# Fitting a nanobody to fibrinogen-like protein A

A tryptophan, the bulkiest of the amino acids, sits in a β-strand near the C-terminal end of the target, fibrinogen-like protein A from Antedon mediterranea (the sequence may cover just one domain). It belongs to a site where aromatic and aliphatic side chains mix with charged ones. The binder was a 123-residue nanobody, numbered sequentially along its chain rather than by an antibody scheme.

Target: MRDCGDILQYNPSANGGEYVIQPGDGEPEITVYCDMREDGGWMVIQRRQDGSVDFYRNWKKYKEGFGNVNTEFWLGNEQINRLTADGEFELLIEMTDHLNVMKIARYSLFRIGTEDSNYVLTISGYTATLETKVFPASCVNGSCLSQLQWRLVRPHTRHQQ

Starting nanobody: QVQLQESGGGLVQPGGSLRLSCAASGDFSRIGAVGWYRQAPGHQRELVAVKLLGMGLIYTESVKGRFTISRDNARKMVYLQMNSLKPEDTAVYYCNAVDDFFLSFFIGEYGYWGQGTQVTVSS

The two are predicted to dock like this:
């Protein structure tokens, strides 16, 4: 299985949780958190929820990843590069407040380059969801949010049929 | 809580250089991303440059090779060095700092913003 979309396609009853995937690049397997939804299997690459994990980390930590995939984490720039190197991925940034109001920012293309490129970000195709609720302007440090996560999916594994 | 104040804007000839500065007050240690955005009259605010902790720099295509973002944590400063300025760089430039809870490099409502500094490039 190369990503969470493949896992969900193979087992439509798969639950959200940790899965072992192989991106097909001949490198070791990656453990990812899959968010299994009606529209596809999404790989979670970052989650914030309660501030329990310190994100003020160095280059090595951001390269390797840090935190706990069941709570707060950064997956790691090397792993994100491996996940996004061989295809087009969509990025969805989901933000939820303490009243369970959710906003989504969506990008149709997301890729992180190699370490030699300093993990250069390629991102385009911005669309916002149609939700009309506005988070308070005082939400400047994230205290108004109960969760924020970055999710990846291949467009072809999103259910269209 | 963080407050941001931009400086270094002004009038400059095409081909000239400016260095924008952004002074932060408050707890800068919790800031995970810093950036510069700009807004020309009649246009939406656009990303110019962003520096994320642990990741490389992001520049909009039109400024690559000419602009450089940097961050000095000890002095609580963010800089934008602008070289080879062109008339299309004319805009109000805004400093942005985003808490490490948000790692946002797009126009977001969840960071701290300065009041802006005008850059005008004209002959």
């Amino acid at each position: 299985m190369r990503d969470c979309g493949d896992i969900l396609q193979y087992n439509p009853s798969a639950n959200g949780g940790e899965y072992v995937i192989q991106p097909g690049d001949g490198e070791p397997e990656i453990t990812v958190y899959c968010d299994m939804r009606e529209d596809g299997g999404w790989m979670v690459i970052q989650r914030r929820q309660d501030g329990s994990v310190d994100f003020y980390r160095n280059w090595k930590k951001y390269k390797e990843g840090f935190g706990n995939v069941n709570t707060e984490f950064w997956l790691g720039n090397e792993q994100i590069n491996r996940l996004t190197a061989d295809g087009e991925f969509e990025l969805l940034i989901e933000m939820t407040d303490h009243l369970n109001v959710m906003k989504i920012a969506r990008y149709s293309l997301f890729r992180i380059g190699t370490e030699d490129s300093n993990y250069v970000l390629t991102i385009s195709g911005y669309t916002a969801t149609l939700e009309t609720k506005v988070f308070p302007a005082s939400c400047v440090n994230g205290s108004c949010l109960s969760q924020l996560q970055w999710r990846l999916v291949r467009p072809h594994t999103r259910h269209q049929q | 809580q963080v407050q941001l104040q931009e400086s270094g804007g002004g009038l400059v000839q095409p081909g000239g250089s400016l260095r924008l500065s952004c002074a932060a007050s408050g707890d800068f240690s919790r800031i995970g991303a810093v950036g510069w955005y700009r807004q020309a009259p009649g246009h939406q605010r656009e990303l110019v440059a962003v520096k994320l902790l642990g990741m490389g720099l992001i520049y909009t295509e039109s400024v690559k090779g000419r602009f450089t973002i940097s961050r000095d944590n000890a002095r609580k400063m963010v800089y934008l060095q602008m070289n080879s300025l062109k008339p299309e760089d004319t805009a109000v430039y805004y400093c942005n700092a985003v808490d490490d809870f948000f790692l946002s490099f797009f126009i977001g409502e969840y960071g701290y913003w300065g009041q802006g500094t005008q850059v005008t490039v004209s002959s």

Every structure and effect on binding described here came from a computer model, so each is a plausible estimate and none is a measurement. The starting nanobody, which served as the initial running best, could not be placed on the target with confidence.

## 1. Leu53Val

Binder Leu53, in CDR2, had no established target partner and was shortened to a β-branched valine. The mutation was predicted to be deleterious. The nanobody still lacked a reliable placement, so no contact explained the loss, and leucine stayed.

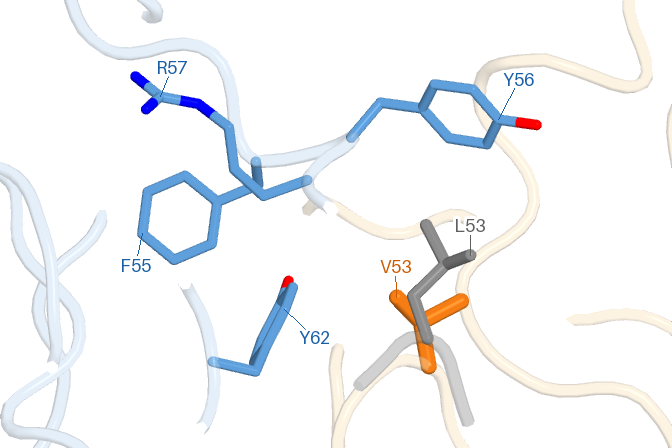
Leu53Val, with the old side chain in gray, the new one in orange, and target residues Phe55, Tyr56, Arg57 and Tyr62 in blue. Here and below, any dashes link polar atoms that lie close in one sampled model; some don't hold up in repeat predictions, and the text doesn't count them.

## 2. Gly56Glu + Ile58Val

This design added a negative charge to CDR2 and trimmed a nearby isoleucine, at positions with no known contacts. Predicted binding was reduced relative to the running best. The pose remained uncertain, and neither mutation could be blamed individually.

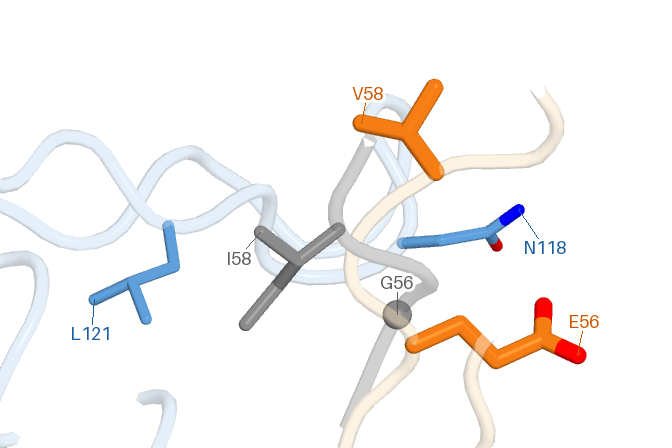
Gly56Glu + Ile58Val, with target Asn118 and Leu121.

## 3. Phe106Leu

In CDR3, binder Phe106, whose partners were undefined, exchanged its aromatic ring for a smaller hydrophobic group. Predicted binding was essentially unchanged, and phenylalanine was retained. With neither version convincingly docked, the tie said little about this position's needs.

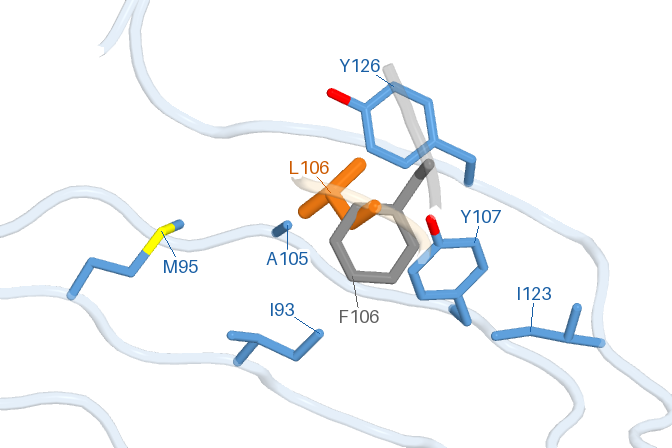
Phe106Leu, with target Ile93, Met95, Ala105, Tyr107, Ile123 and Tyr126.

## 4. Gly54Leu + Tyr110Phe

Binder Gly54 in CDR2 gained a branched side chain, while Tyr110 in CDR3 lost its hydroxyl. Neither had a trustworthy contact beforehand. The pair was predicted to be deleterious and was dropped. No clear interface emerged to suggest why.

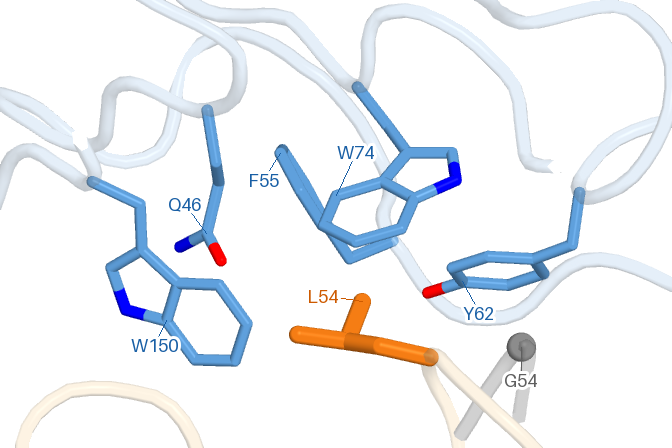
Gly54Leu, with the old binder laid onto the new pose and target Gln46, Phe55, Tyr62, Trp74 and Trp150 drawn.

## 5. Tyr110Asp

Binder Tyr110, with no assigned partner, was replaced by a short acidic residue. Despite the sharp change in chemistry, the mutation was predicted to be about neutral. The docking stayed unresolved, and the running best kept its tyrosine.

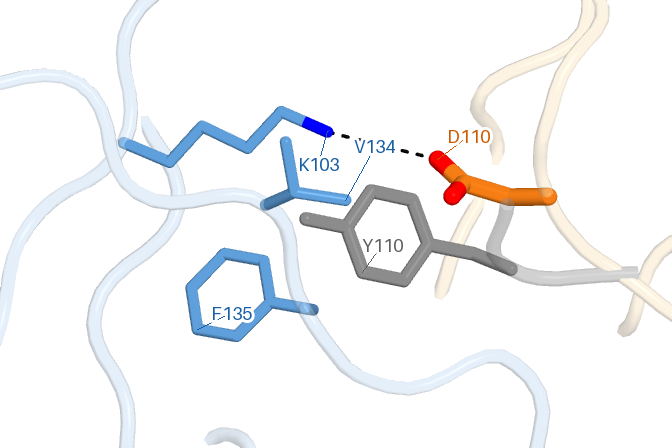
Tyr110Asp, with the old binder laid onto the new pose and target Lys103, Val134 and Phe135 drawn.

## 6. Ile58Leu + Leu103Ile

These mutations moved a side-chain branch point in CDR2 and another in CDR3, without altering size. The original residues had no dependable contacts. Predicted binding came out nearly unchanged. The reshaping produced no credible pose, and neither mutation was kept.

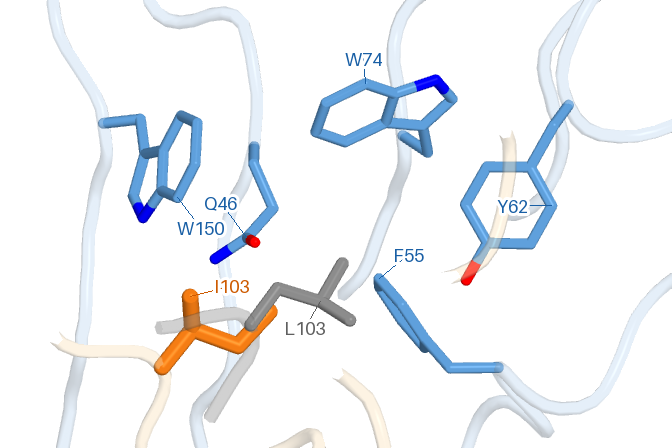
Leu103Ile, with target Gln46, Phe55, Tyr62, Trp74 and Trp150.

## 7. Phe101Arg

Binder Phe101, a CDR3 residue without identified partners, became a long, positively charged arginine. This reduced predicted binding, and the design was set aside. Losing a hydrophobic ring may have been costly, although the placement was too uncertain to show it.

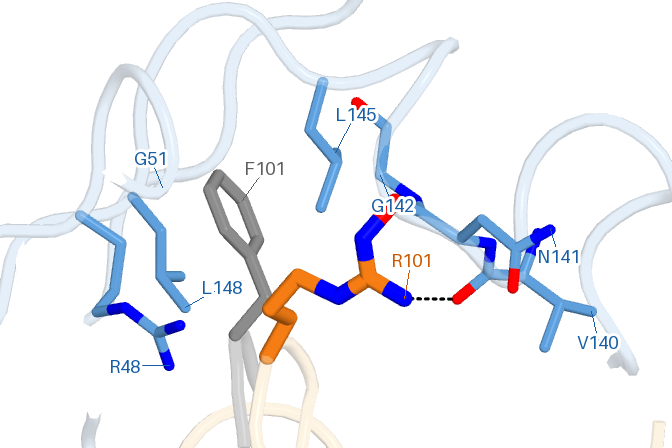
Phe101Arg, with target Arg48, Val140, Asn141, Leu145 and Leu148 among the residues drawn.

## 8. Gly56Leu

Binder Gly56, whose position against the target was unknown, received a hydrophobic side chain. The change was predicted to be deleterious and was discarded. No firm contacts appeared, but glycine permits backbone angles that other residues resist, and CDR2 may have needed that freedom.

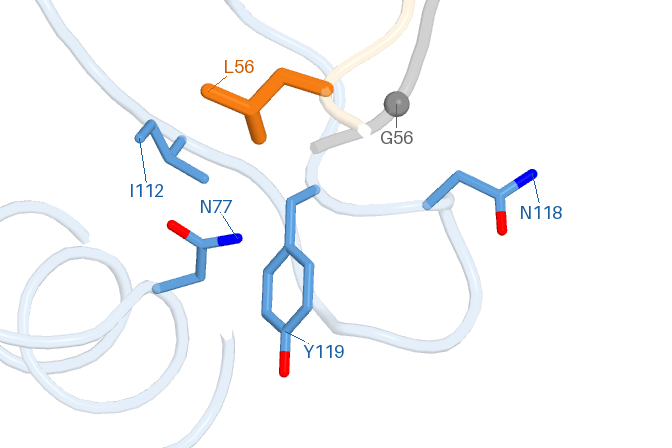
Gly56Leu, with target Asn77, Ile112, Asn118 and Tyr119.

## 9. Gly54Trp

At binder position 54, which had no settled partner, the smallest residue gave way to the largest. The predicted effect was roughly neutral, so glycine remained. The nanobody was still not reliably docked, but the result argued against a simple size limit here.

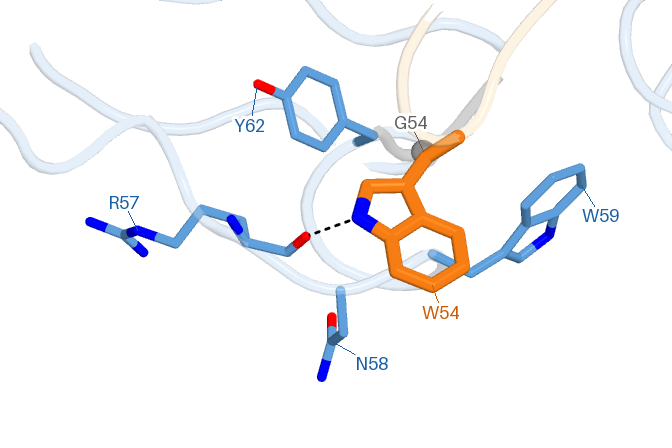
Gly54Trp, with target Arg57, Asn58, Trp59 and Tyr62.

## 10. Gly56Ala + Asp100Ser

This design added a methyl group in CDR2 and removed a negative charge from CDR3, where neither original residue had defined contacts. Predicted binding was reduced, and the pose stayed ambiguous. Every design replacing Gly56 had now fared worse, though here Asp100Ser could equally have been responsible. Both mutations were rejected.

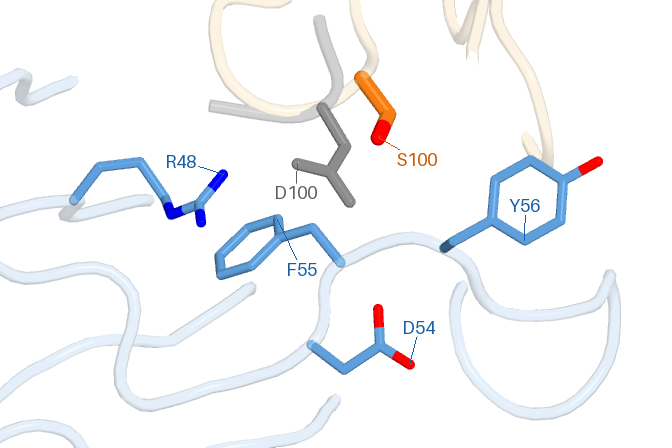
Asp100Ser, with target Arg48, Asp54, Phe55 and Tyr56.

## 11. Phe101Trp

Binder Phe101, with no established contacts, was enlarged to tryptophan. Predicted binding was greatly improved, and this design became the running best.

The nanobody now had a credible pose, in which its Trp101 lay against target Arg48, Gln49, Gly142, Leu145, Gln147 and Leu148. An indole offers a broad face to both leucines and the flat ends of polar side chains, which probably helped CDR3 settle. The earlier loss with arginine also fitted a preference for an aromatic ring.

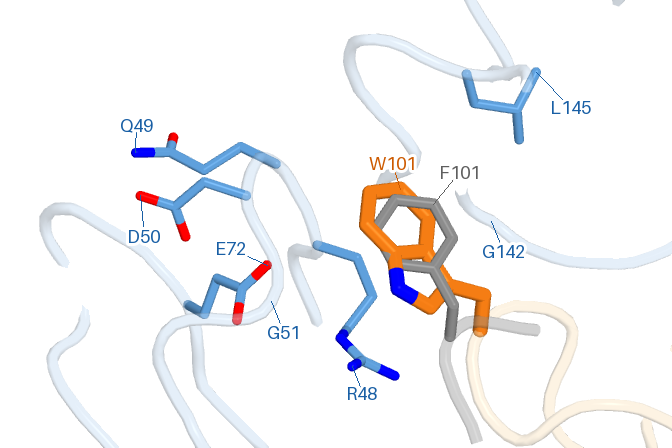
Phe101Trp, with target Arg48, Gln49, Gly142 and Leu145 among the residues drawn.

## 12. Asp99Arg

Binder Asp99, in CDR3, rested against target Asn141 before this mutation reversed its charge. The reversal was predicted to be beneficial and joined Trp101 in the running best.

Arg99 itself made no persistent target contact, but the pose shifted. Binder Arg30 now leaned on target Tyr56, binder Met55 reached target Leu121, and binder Trp101 hydrogen-bonded to target Tyr62. In exchange, Trp101 left target Arg48, and binder Asp100 lost both its backbone hydrogen bond to that arginine and its packing against target Phe55. The benefit therefore seemed indirect, perhaps arising from a better seating of CDR1 and CDR2.

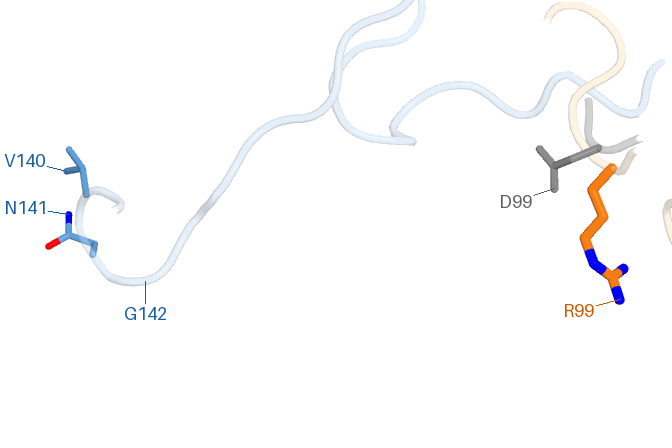
Asp99Arg, with target Val140, Asn141 and Gly142.

## 13. Gly54Ala + Phe102Leu

The backbone of binder Gly54 hydrogen-bonded to target Asn77, while binder Phe102 in CDR3 nestled among target Gln46, Phe55, Trp74, Leu148 and Trp150. Mutating both improved predicted binding, giving a new running best.

Ala54 kept the hydrogen bond and added a contact with target Tyr62. Leu102 gave up Trp74, reached target Arg48 and retained the other partners, while binder Leu103 lost touch with target Leu148. The new methyl may have filled a small gap, and leucine may have fitted its aromatic surroundings more easily than a rigid ring. Neither mutation was tested alone, so the credit could not be divided.

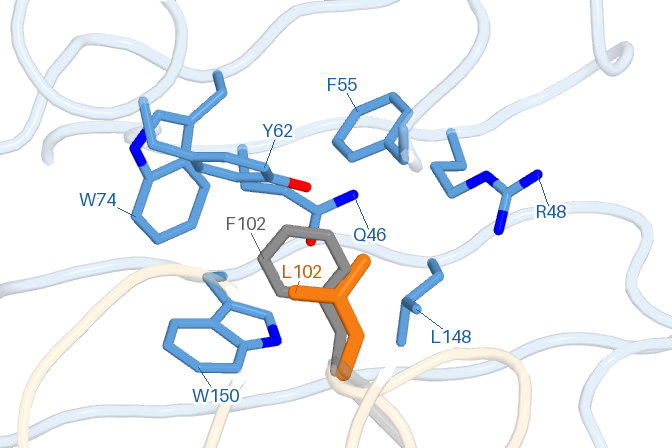
Phe102Leu, with target Gln46, Arg48, Phe55, Tyr62, Trp74, Leu148 and Trp150.

## 14. Arg30Tyr

Binder Arg30, in CDR1, formed a salt bridge with target Asp54 and lay against target Tyr56. Substituting tyrosine was predicted to be deleterious, and arginine stayed.

Tyr30 found no lasting partner. Binder Leu57 gained a main-chain hydrogen bond with target Leu121, but binder Leu53 and Leu102 lost their contacts with target Tyr62 and Arg48, respectively. Arginine probably suited this spot because it could pair with a carboxylate while packing against a ring, and an uncharged tyrosine could not do both.

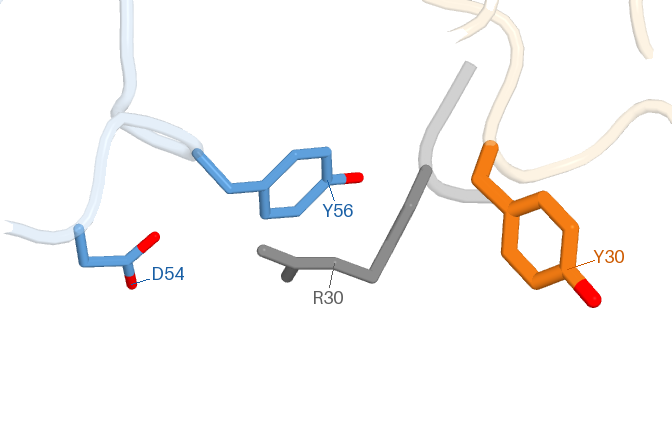
Arg30Tyr, with target Asp54 and Tyr56.

## 15. Phe106Gly

Binder Phe106 covered target Ile93, Met95, Lys103, Ile104 and Ala105, a largely nonpolar stretch of β-strands. Removing its side chain sharply reduced predicted binding, and the mutation was not kept.

The model could no longer place the nanobody with confidence. Glycine presumably left the patch uncovered and made CDR3 more flexible. Leucine, which preserved hydrophobic bulk, had been about neutral here, but in a poorly docked background, so the need for a ring specifically remained open.

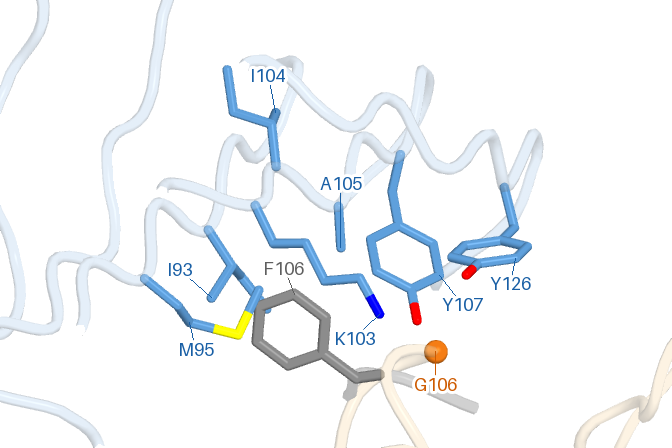
Phe106Gly, with target Ile93, Met95, Lys103, Ile104, Ala105, Tyr107 and Tyr126.

## 16. Leu52Val + Leu102Phe

Binder Leu52 in CDR2 only grazed target Leu121, whereas binder Leu102 contacted target Gln46, Arg48, Phe55, Leu148 and Trp150. Shortening the former and restoring phenylalanine at the latter was predicted to be deleterious, so both leucines remained.

Val52 had no stable contact, and Phe102 held only Leu148 and Trp150. The salt bridge from binder Arg30 to target Asp54 disappeared, as did the packing of binder Leu53 on target Tyr56 and Tyr62. This agreed with leucine fitting position 102 better, although Leu52Val might also have disturbed the interface.

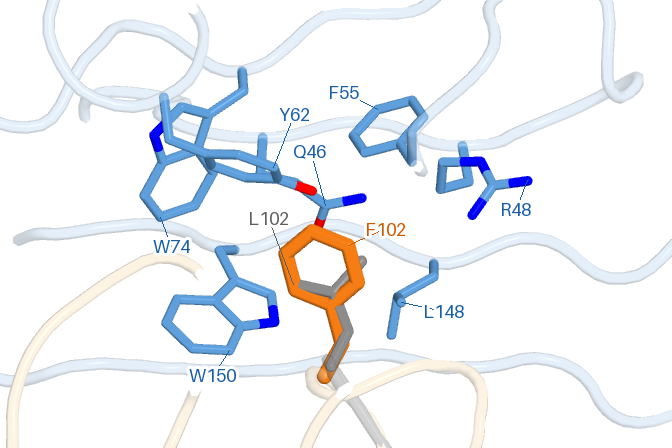
Leu102Phe, with target Gln46, Arg48, Phe55, Tyr62, Trp74, Leu148 and Trp150.

## What the predictions favored

The best design overall was design 13, carrying Gly54Ala + Asp99Arg + Phe101Trp + Phe102Leu. Its predicted binding was greatly improved over the start, and its interface was modelled with confidence.

Final nanobody: QVQLQESGGGLVQPGGSLRLSCAASGDFSRIGAVGWYRQAPGHQRELVAVKLLAMGLIYTESVKGRFTISRDNARKMVYLQMNSLKPEDTAVYYCNAVRDWLLSFFIGEYGYWGQGTQVTVSS

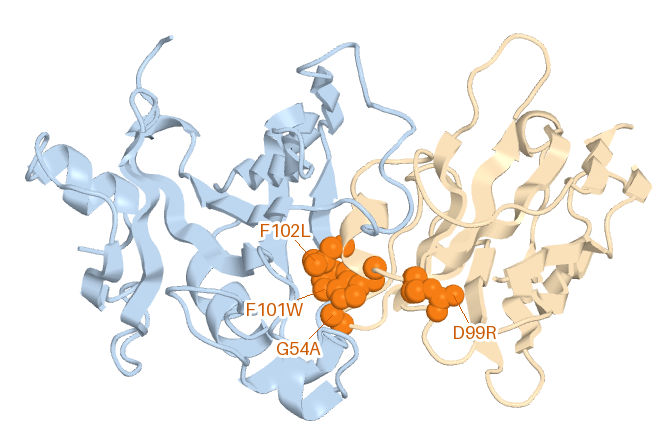
The final complex, with the target in pale blue, the binder in pale orange and side chains that differ from the start as orange spheres.

The predictions favored a hydrophobic CDR3 gathered around target Trp150. Binder position 101 preferred tryptophan, which ended up against target Tyr62, Trp74 and Trp150 and hydrogen-bonded to Tyr62. Leucine appeared to suit position 102, and position 106 needed a substantial nonpolar side chain over target Ile93 and Met95. Binder Phe105, never varied, packed against target Ile93, Tyr107, Ile123 and Trp150.

Complementary charges accompanied this core, with binder Arg30, Asp100 and Glu109 pairing with target Asp54, Arg48 and Lys103, respectively. Only Arg30 was tested alone. Arginine was also favored at binder position 99, apparently through its effect on the pose.

CDR2 contributed both packing and backbone hydrogen bonds. Binder Leu53 lay on target Tyr56 and Tyr62, Ala54 bonded to target Asn77, and Gly56 paired with the main chain of target Asn118 and Tyr119, a close approach that could explain the preference for glycine.

In the binder, the predictions argued against adding a side chain at 56, shortening Leu53 to valine, giving up the charge at 30 or placing arginine at 101, and most strongly against stripping away the hydrophobic side chain at 106.